# Nanobody design against an Oxalicibacterium 4Fe-4S ferredoxin-type protein

The target was a 4Fe-4S ferredoxin-type domain-containing protein from Oxalicibacterium.

Target sequence: MNTLQYLENIRRAAMKTHRETYRGWPLQVTARLCSENKDCEDCHYCPLIVVTEQQSIGFRELEVCCDRGYCSVDECVNAGIALAHQFIDCRV

Starting nanobody, numbered sequentially along the chain: QVQLVETGGGSVQAGDSLTLSCAASERIDSLYLMGWYRQVPGKEREPVAALSIRFDMTNYADSVEGRFTISRDNAKNTMYLRMSSLKPEDTAVYYCAAADRVRGEGEYDYWGQGTQVTVSS

Predicted structure:
Amino acid sequence: MNTLQYLENIRRAAMKTHRETYRGWPLQVTARLCSENKDCEDCHYCPLIVVTEQQSIGFRELEVCCDRGYCSVDECVNAGIALAHQFIDCRV
Amino acid sequence: QVQLVETGGGSVQAGDSLTLSCAASERIDSLYLMGWYRQVPGKEREPVAALSIRFDMTNYADSVEGRFTISRDNAKNTMYLRMSSLKPEDTAVYYCAAADRVRGEGEYDYWGQGTQVTVSS
Repeated sequence: MNTLQYLENIRRAAMKTHRETYRGWPLQVTARLCSENKDCEDCHYCPLIVVTEQQSIGFRELEVCCDRGYCSVDECVNAGIALAHQFIDCRV
Repeated sequence: QVQLVETGGGSVQAGDSLTLSCAASERIDSLYLMGWYRQVPGKEREPVAALSIRFDMTNYADSVEGRFTISRDNAKNTMYLRMSSLKPEDTAVYYCAAADRVRGEGEYDYWGQGTQVTVSS
């Protein structure tokens, strides 16, 4: 992968966002470059996972933590979705 | 830091309409939540309407549902509260609020100074 392809992949990942509503909780997963990824491993992508608890008036946003990187944008997003679902399942 | 300024308050008659504006010092796209609260002297501040920026979703207090509409204009960095069919009970100081991070107690980090709405019968 040349430098231009690498930068294009980073830009694309920073823009990849998934949204859905799971069991009444809106959620968003964004693939981002891992903040501490300076090694040359293939796991550069980290999910930013936000779930939202709807209230009668207002919304409560919660960030679901993930301390693991993933090798592709798609794997990162899919893992984030699974983590968000698990988080929500434990709270409903 | 986000600064919020409300405008558009005033005195109106019951049945009239009034639109409040909340200008933000930052892009509204960069916020997570915004909302409107109101306070009658001697009472606790109460929520009126909420807007999830992330999901473009709204909800309202039962007392204003169907009469009030929250909206935004990202190009102007402004949130609005369109109030119709106003009642004397809607008389209050109205505050806008915003959040740019996940919250524990209290849903909002930033508050405006408030604008007075007075509805005469």

All structures and outcomes described here were computed predictions, and none was checked by experiment.

Variant 1. With Leu51→Gln, Ser52→Lys and Val102→Ala, predicted binding deteriorated sharply relative to the starting nanobody, which remained the working design. In the binder's CDR2, Ser52 had rested against target Phe59 and Leu51 had only grazed it, while Val102 in CDR3 had lain against target Glu61 and Leu62. The variant could not be placed reliably on the target. A long, charged lysine may not have fitted where serine met the aromatic ring, although the other substitutions could also have contributed.

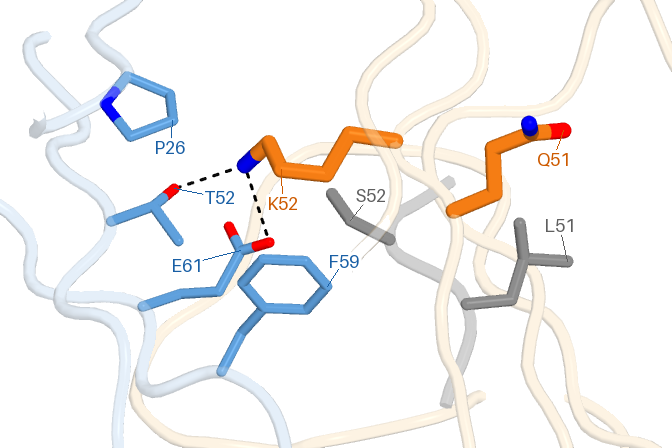
Ser52→Lys and Leu51→Gln, with old side chains in gray, new ones in orange, and target Pro26, Thr52, Phe59 and Glu61 in blue. These views use one predicted model apiece and draw its polar contacts as dashes; the text goes by what most predictions agree on, which may be fewer bonds.

Variant 2. With Phe55→Leu and Glu107→Val, the binder's modelled hold on the target loosened. Phe55 in CDR2 had covered target Pro26, Leu27, Gln28 and Thr52, whereas Glu107 in CDR3 had made no lasting contact. No dependable binding arrangement emerged, and the pair was dropped. Leucine is hydrophobic but lacks the broad, flat face of phenylalanine, so it may have covered these target strands less well.

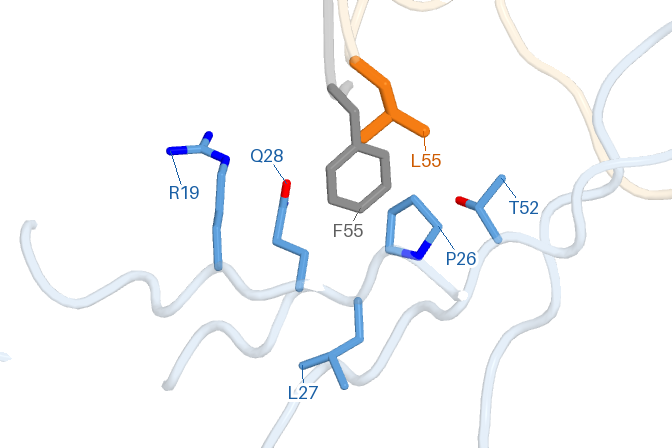
Phe55→Leu with target Arg19, Pro26, Leu27, Gln28 and Thr52.

Variant 3. Leu31→Thr and Tyr32→Phe, both in the binder's CDR1, were predicted to favor binding, and the variant became the working design. Position 31 had no stable contact with the target before or after. Tyr32 had only brushed target Glu61, and Phe32 packed against it. Removing the hydroxyl may have let the ring settle closer, but a benefit from the smaller, more polar threonine next door could not be excluded.

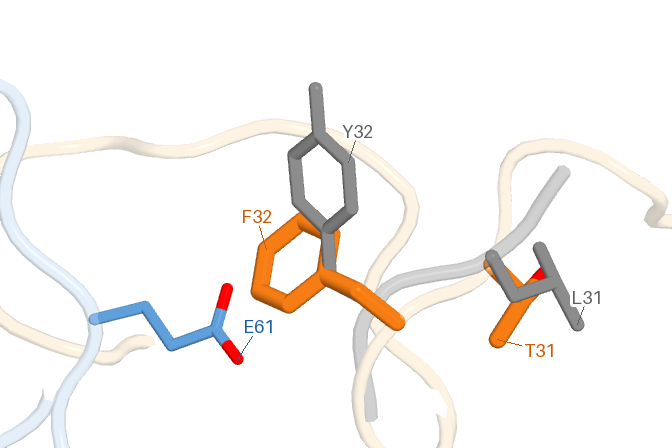
Tyr32→Phe and Leu31→Thr with target Glu61.

Variant 4. For Phe55→Tyr and Met57→Leu, the predicted outcome was a large loss of affinity. In the working design, Phe55 lay against target Arg19, Pro26, Leu27 and Gln28, and its CDR2 neighbor Met57 against target Pro26, Gln54 and Phe59. The variant had no convincing bound structure and was set aside. Burying a tyrosine hydroxyl can be costly, and leucine is less pliable than methionine, but this variant could not separate the two effects.

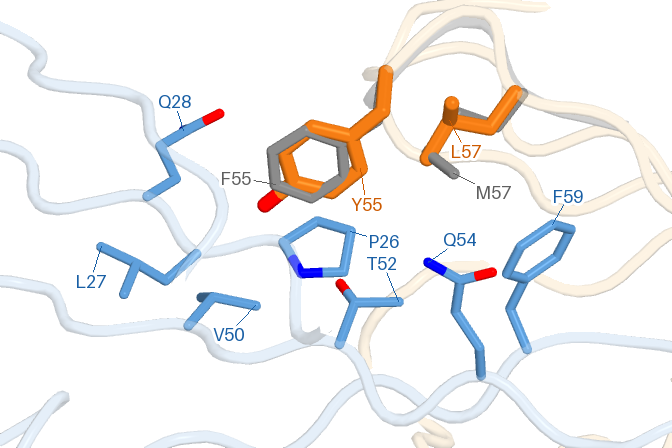
Phe55→Tyr and Met57→Leu with target Pro26, Leu27, Gln28, Gln54 and Phe59.

Variant 5. After Leu33→Val and Ser52→Asp, computed binding fell far below that of the working design, which was retained. Leu33 in CDR1 had contacted target Phe59 and Glu61, and binder Ser52 had also met target Phe59. No trustworthy complex was available to show new contacts. Aspartate would have put a negative charge beside an aromatic ring and near the target's acidic Glu61, a plausible source of the loss.

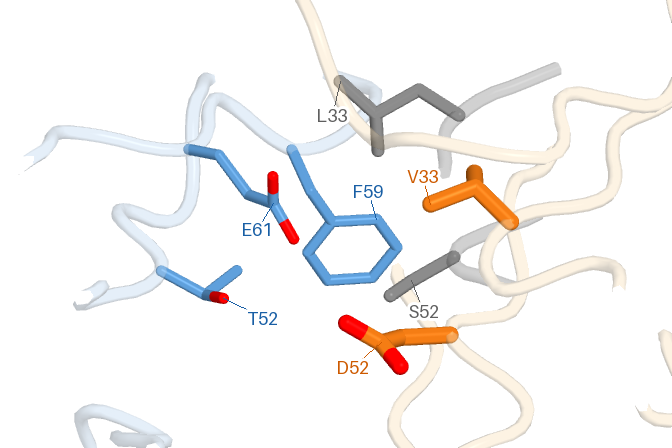
Ser52→Asp and Leu33→Val with target Thr52, Phe59 and Glu61.

Variant 6. With Leu51→Asn, Ser52→Asn and Gly104→Leu, the predicted hold loosened greatly, and none was kept. Binder Ser52 had packed against target Phe59, while Leu51 had only skimmed that ring and Gly104 in CDR3 had lightly touched target Arg60, Glu61 and Leu62. The variant's placement was uncertain. Even an uncharged residue may have been too large at position 52, or the other substitutions may have distorted their loops.

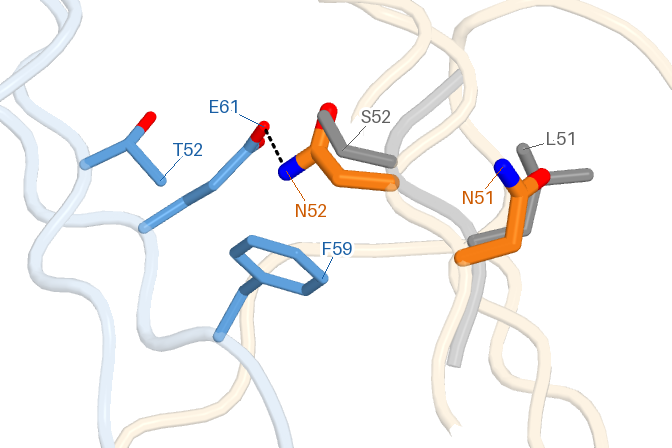
Ser52→Asn and Leu51→Asn with target Thr52, Phe59 and Glu61.

Variant 7. Phe32→Ile, Ser52→Asn and Thr58→Leu strongly disfavored modelled binding and were discarded. Ile32 still met target Glu61, and position 58 in CDR2 still only grazed target Phe59. Asn52 stayed against target Phe59 and added a hydrogen bond to target Glu61. Elsewhere, the backbone of binder Arg54 gained a hydrogen bond to target Arg19, while binder Ala50 lost its packing against target Gly58. These contacts did not explain so large a decline, and new hydrogen bonds were evidently no guarantee of a better design.

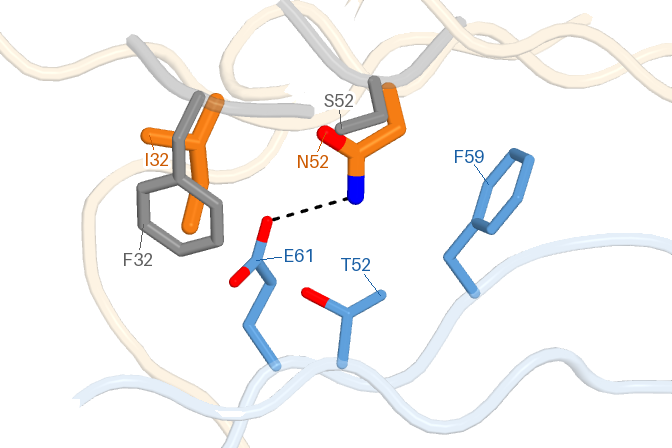
Ser52→Asn and Phe32→Ile with target Thr52, Phe59 and Glu61.

Variant 8. For Arg103→Asp and Glu107→Leu in CDR3, the prediction was essentially no change in affinity, and the working design stayed as it was. Arg103 had made glancing contact with target Glu61, and Asp103 did likewise with target Glu61 and Glu63. Position 107 had no steady partner in either form. Tolerance of a charge reversal near acidic residues suggested that position 103 was peripheral to the interface.

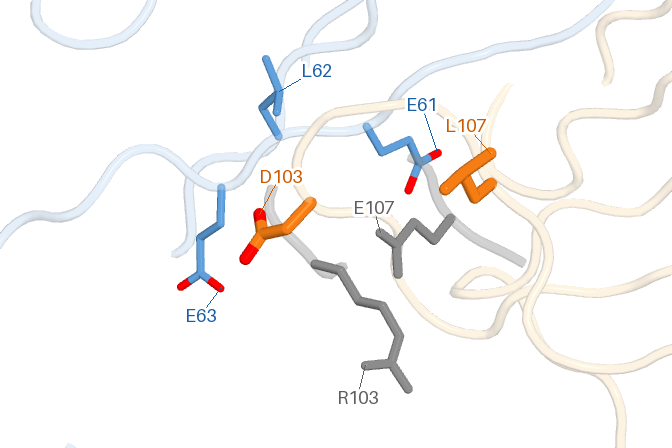
Arg103→Asp and Glu107→Leu with target Glu61, Leu62 and Glu63.

Variant 9. With Phe55→Trp and Gly104→Arg, expected binding deteriorated relative to the working design, and neither was adopted. Trp55 kept contact with target Arg19, Pro26 and Leu27 but exchanged Gln28 for Thr52, to which it also hydrogen-bonded. Arg104 only brushed target Arg60. Binder Arg54 gained a backbone hydrogen bond to target Arg19 and lost its packing against target Val50. The larger ring may have shifted CDR2, or the new arginine may have been unwelcome near another positive charge.

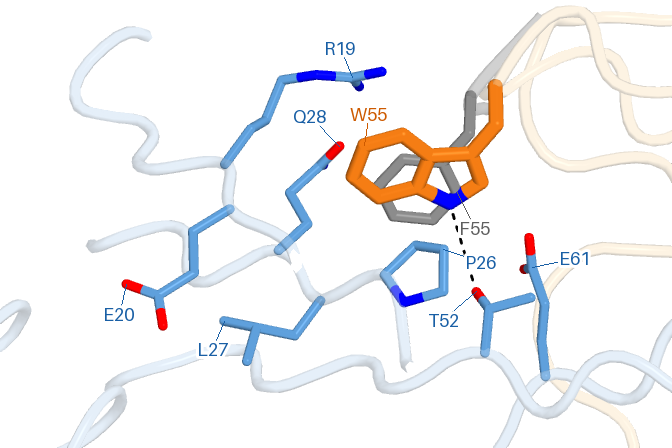
Phe55→Trp with target Arg19, Pro26, Leu27, Gln28 and Thr52.

Variant 10. With Phe55→Lys and Gly106→Leu, the computed hold slackened severely, and the pair was rejected. Phe55 had covered target Arg19 and Pro26 through Gln28, while Gly106 in CDR3 had scarcely reached target Arg60 and Glu61. No reliable complex was found. Lysine removed the aromatic surface and would have brought positive charge near target Arg19, and leucine may also have restricted the CDR3 backbone.

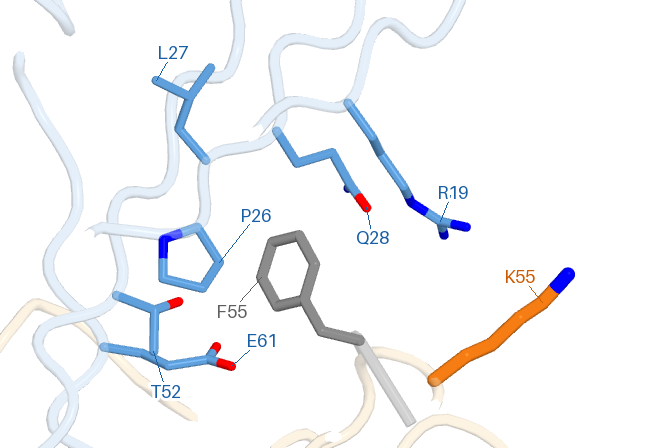
Phe55→Lys, with the variant laid onto the earlier design's pose, beside target Arg19, Pro26, Leu27 and Gln28.

Variant 11. Phe32→Tyr, Leu33→Val and Arg54→Ile together favored predicted binding, and all were carried into the working design. Arg54 in CDR2 had packed against target Gln28, Val50 and Glu61, forming a salt bridge with the last; Ile54 kept only the Gln28 and Val50 contacts. Val33 preserved leucine's contacts with target Phe59 and Glu61, and the restored Tyr32 merely grazed that glutamate. Binder Ser52 gained a hydrogen bond to target Glu61, and binder Phe55 extended onto target Val50 and Glu61. In exchange, binder Asn59 lost its hydrogen bond to the backbone of target Gln55, and framework Ala61 lost its packing against target Ile57. Compact hydrophobic side chains may have let their neighbors fit more closely, outweighing the lost salt bridge.

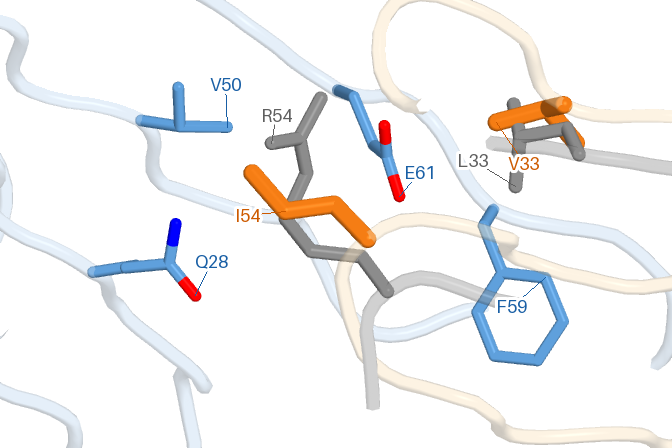
Arg54→Ile and Leu33→Val with target Gln28, Val50, Phe59 and Glu61.

Variant 12. For Arg101→Pro and Gly106→Val in CDR3, the predicted outcome was a steep loss of affinity, and neither was retained. Arg101 had lain against target Val50 and Glu61 and formed a salt bridge with the glutamate. Pro101 only skimmed target Glu61, Leu62 and Glu63. Val106 packed against target Arg60, which glycine had hardly touched. Loss of the arginine's charge and reach was a likely cause, although both substitutions would also have stiffened the loop.

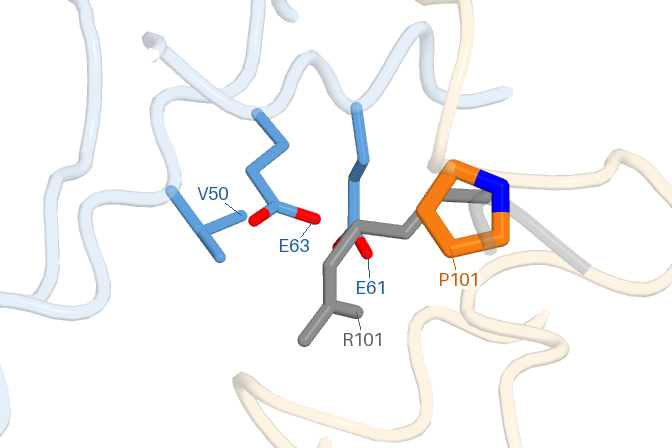
Arg101→Pro with target Val50, Glu61 and Glu63.

Variant 13. After Met57→Val and Gly106→Ala, modelled binding deteriorated greatly, leaving the working design unchanged. Met57 had bridged target Pro26 and Phe59, and Gly106 had been in marginal contact with target Arg60. The variant could not be positioned with confidence. Valine may have been too short to span the same gap, or CDR3 may have needed the backbone freedom of glycine.

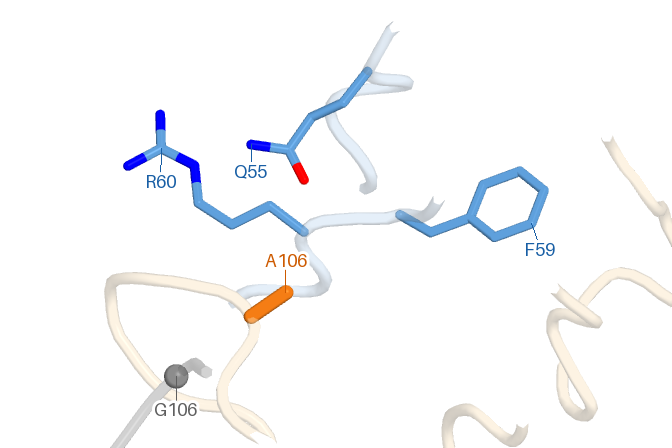
Gly106→Ala with target Gln55, Phe59 and Arg60.

Variant 14. With Met57→Leu and Gly104→Ser, the predicted hold tightened, and this became the working design. Leu57 kept methionine's contacts with target Pro26 and Phe59, and position 104 had no stable contact before or after. Binder Asn59 regained its hydrogen bond to the backbone of target Gln55, and binder Ala61 again met target Ile57. Leucine may have seated this end of CDR2 better, though an indirect effect of the serine remained possible. The result also made Phe55→Tyr the likelier cause of the loss in variant 4.

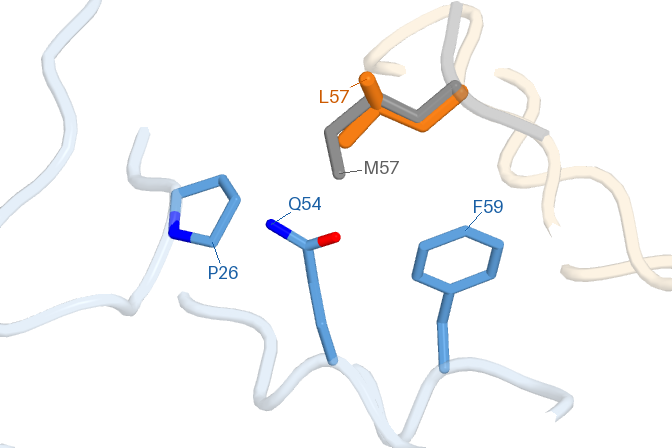
Met57→Leu with target Pro26, Gln54 and Phe59.

Variant 15. Tyr32→Phe and Gly106→Ala were computed to disfavor binding heavily and were dropped. Phe32 brushed target Glu61 where tyrosine had made no steady contact, and Ala106 lost glycine's faint contact with the same residue. Binder Arg103 came to rest on target Glu63, but binder Arg101 lost both its salt bridge with target Glu61 and its packing against target Leu62. Since Phe32 had been part of an earlier improvement, the likelier explanation was that alanine reshaped CDR3 and displaced Arg101.

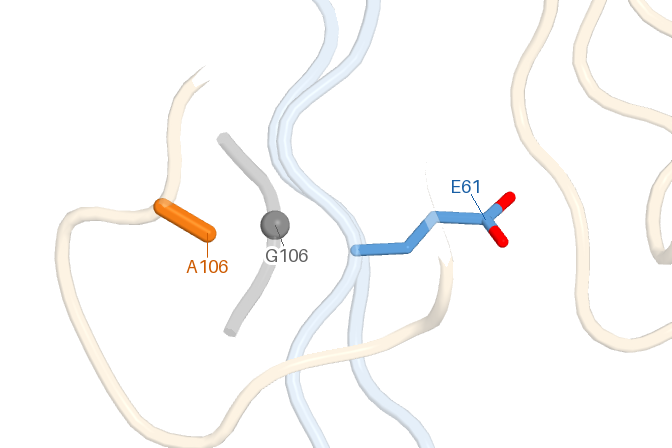
Gly106→Ala with target Glu61.

Variant 16. For Val33→Ser, Ile53→Thr and Glu105→Asn, the prediction was a major loss of affinity, and the working design stood. Ser33 hydrogen-bonded to target Glu61 but gave up valine's packing against target Phe59 and Glu61. Thr53 in CDR2 made a new, faint contact with target Glu61, and position 105 in CDR3 shifted its light touch from target Leu62 to Arg60. Binder Phe55 gained target Arg19 but lost Val50 and Glu61, and binder Ala61 lost target Ile57. The hydrogen bond apparently did not make up for the lost packing.

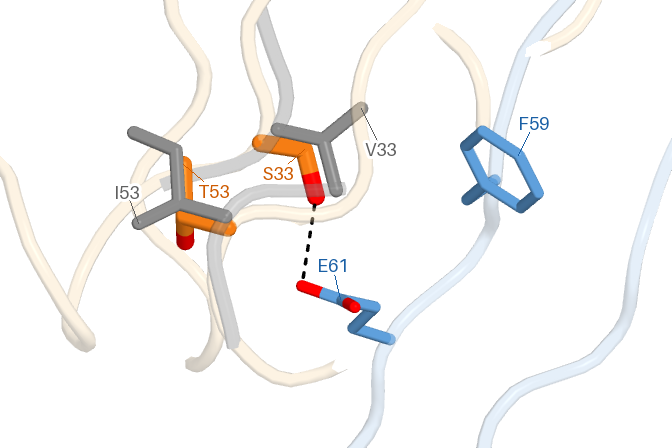
Val33→Ser and Ile53→Thr with target Phe59 and Glu61.

Variant 17. With Val33→Ser, Phe55→Tyr and Glu105→Asn, predicted binding was far poorer than in the working design, which was kept. Val33 had packed against target Phe59 and Glu61, and Glu105 had just reached target Leu62. Phe55 had been nestled among target Pro26, Leu27, Gln28, Val50, Thr52 and Glu61. No credible bound structure emerged. Placing hydroxyls at these closely packed binder positions, 33 and 55, probably mattered more than the peripheral change.

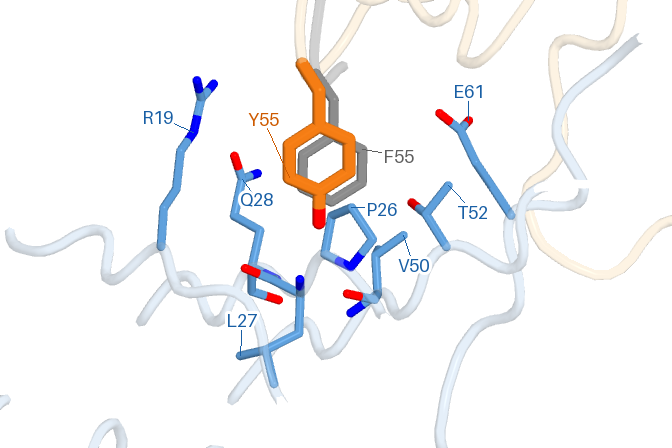
Phe55→Tyr with target Pro26, Leu27, Gln28, Val50, Thr52 and Glu61.

Variant 18. With Val33→Ser, Ile53→Thr and Phe55→Tyr, the modelled hold loosened drastically, and the variant was set aside. Binder Ile53 had had no steady partner, whereas Val33 and Phe55 had both pressed against the target's strands. The new arrangement was too uncertain to interpret. Ser33 was common to this variant and the previous two, which suggested a need for a nonpolar side chain there without isolating its effect.

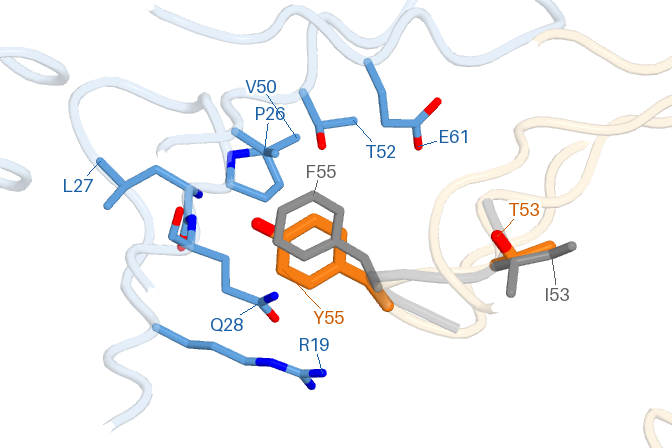
Phe55→Tyr and Ile53→Thr with target Arg19, Pro26, Leu27, Gln28, Val50, Thr52 and Glu61.

Variant 19. Tyr32→Phe and Phe55→Tyr strongly disfavored predicted binding, and neither was carried forward. Binder Tyr32 had made no lasting contact, while Phe55 had spanned the patch from target Pro26 across Val50 and Thr52 to Glu61. The variant had no reliable placement even with binder Val33 intact. This pointed to the added hydroxyl at position 55, which may have lacked room or a partner, although that substitution was never tried alone.

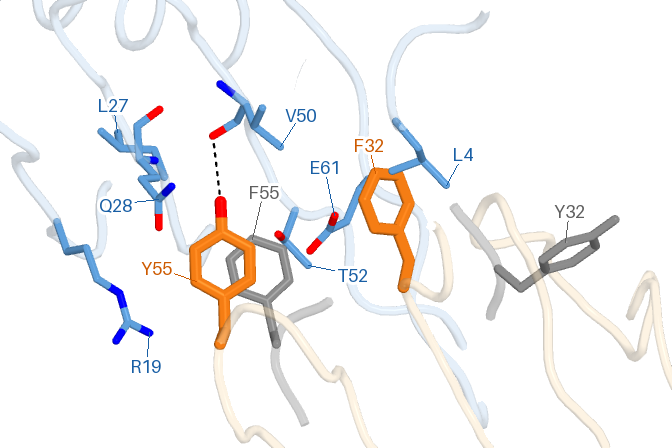
Phe55→Tyr and Tyr32→Phe with target Arg19, Leu27, Gln28, Val50, Thr52 and Glu61.

The best design overall was variant 14, which differed from the start by Leu31→Thr, Leu33→Val, Arg54→Ile, Met57→Leu and Gly104→Ser. It was predicted to bind far better than the starting nanobody, with moderate confidence in the modelled interface.

Final sequence: QVQLVETGGGSVQAGDSLTLSCAASERIDSTYVMGWYRQVPGKEREPVAALSIIFDLTNYADSVEGRFTISRDNAKNTMYLRMSSLKPEDTAVYYCAAADRVRSEGEYDYWGQGTQVTVSS

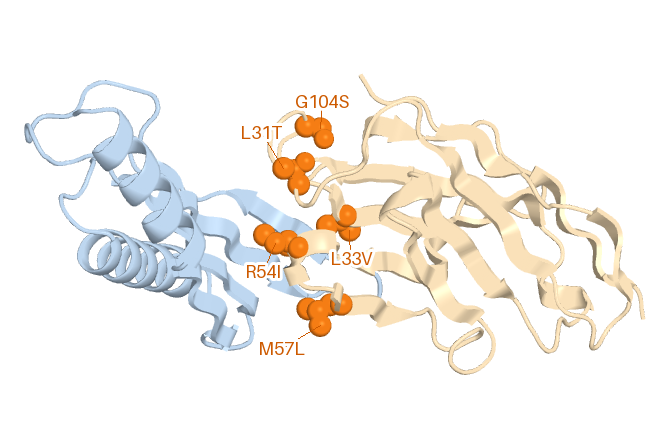
The whole final complex, with the target in pale blue, the binder in pale orange and the side chains that differ from the start as orange spheres.

The predictions favored a binder that covered the target's strands with closely fitting, mostly hydrophobic side chains, chiefly from CDR2. These were phenylalanine at 55 on the patch around target Pro26, Gln28 and Val50, isoleucine at 54 against target Gln28 and Val50, and leucine at 57 between target Pro26 and Phe59. Target Phe59 was also met by a nonpolar residue at binder position 33, valine or leucine, and by the binder's small Ala50 and Ser52. Target Glu61 took a hydrogen bond from binder Ser52 and a salt bridge from binder Arg101. The adjoining target loop was held by hydrogen bonds from binder Asn59 to its backbone, and by framework Pro47 and Ala61 against target Ile57.

The predictions argued against replacing binder Phe55, even with another aromatic residue, and against larger or charged residues at 52, serine at 33, valine at 57, proline at 101 and any of the side chains tried in place of Gly106. Because substitutions always came in groups, each of these preferences was an inference. Overall, the models favored preserving close packing and the Arg101 salt bridge over adding hydrogen bonds at the expense of fit.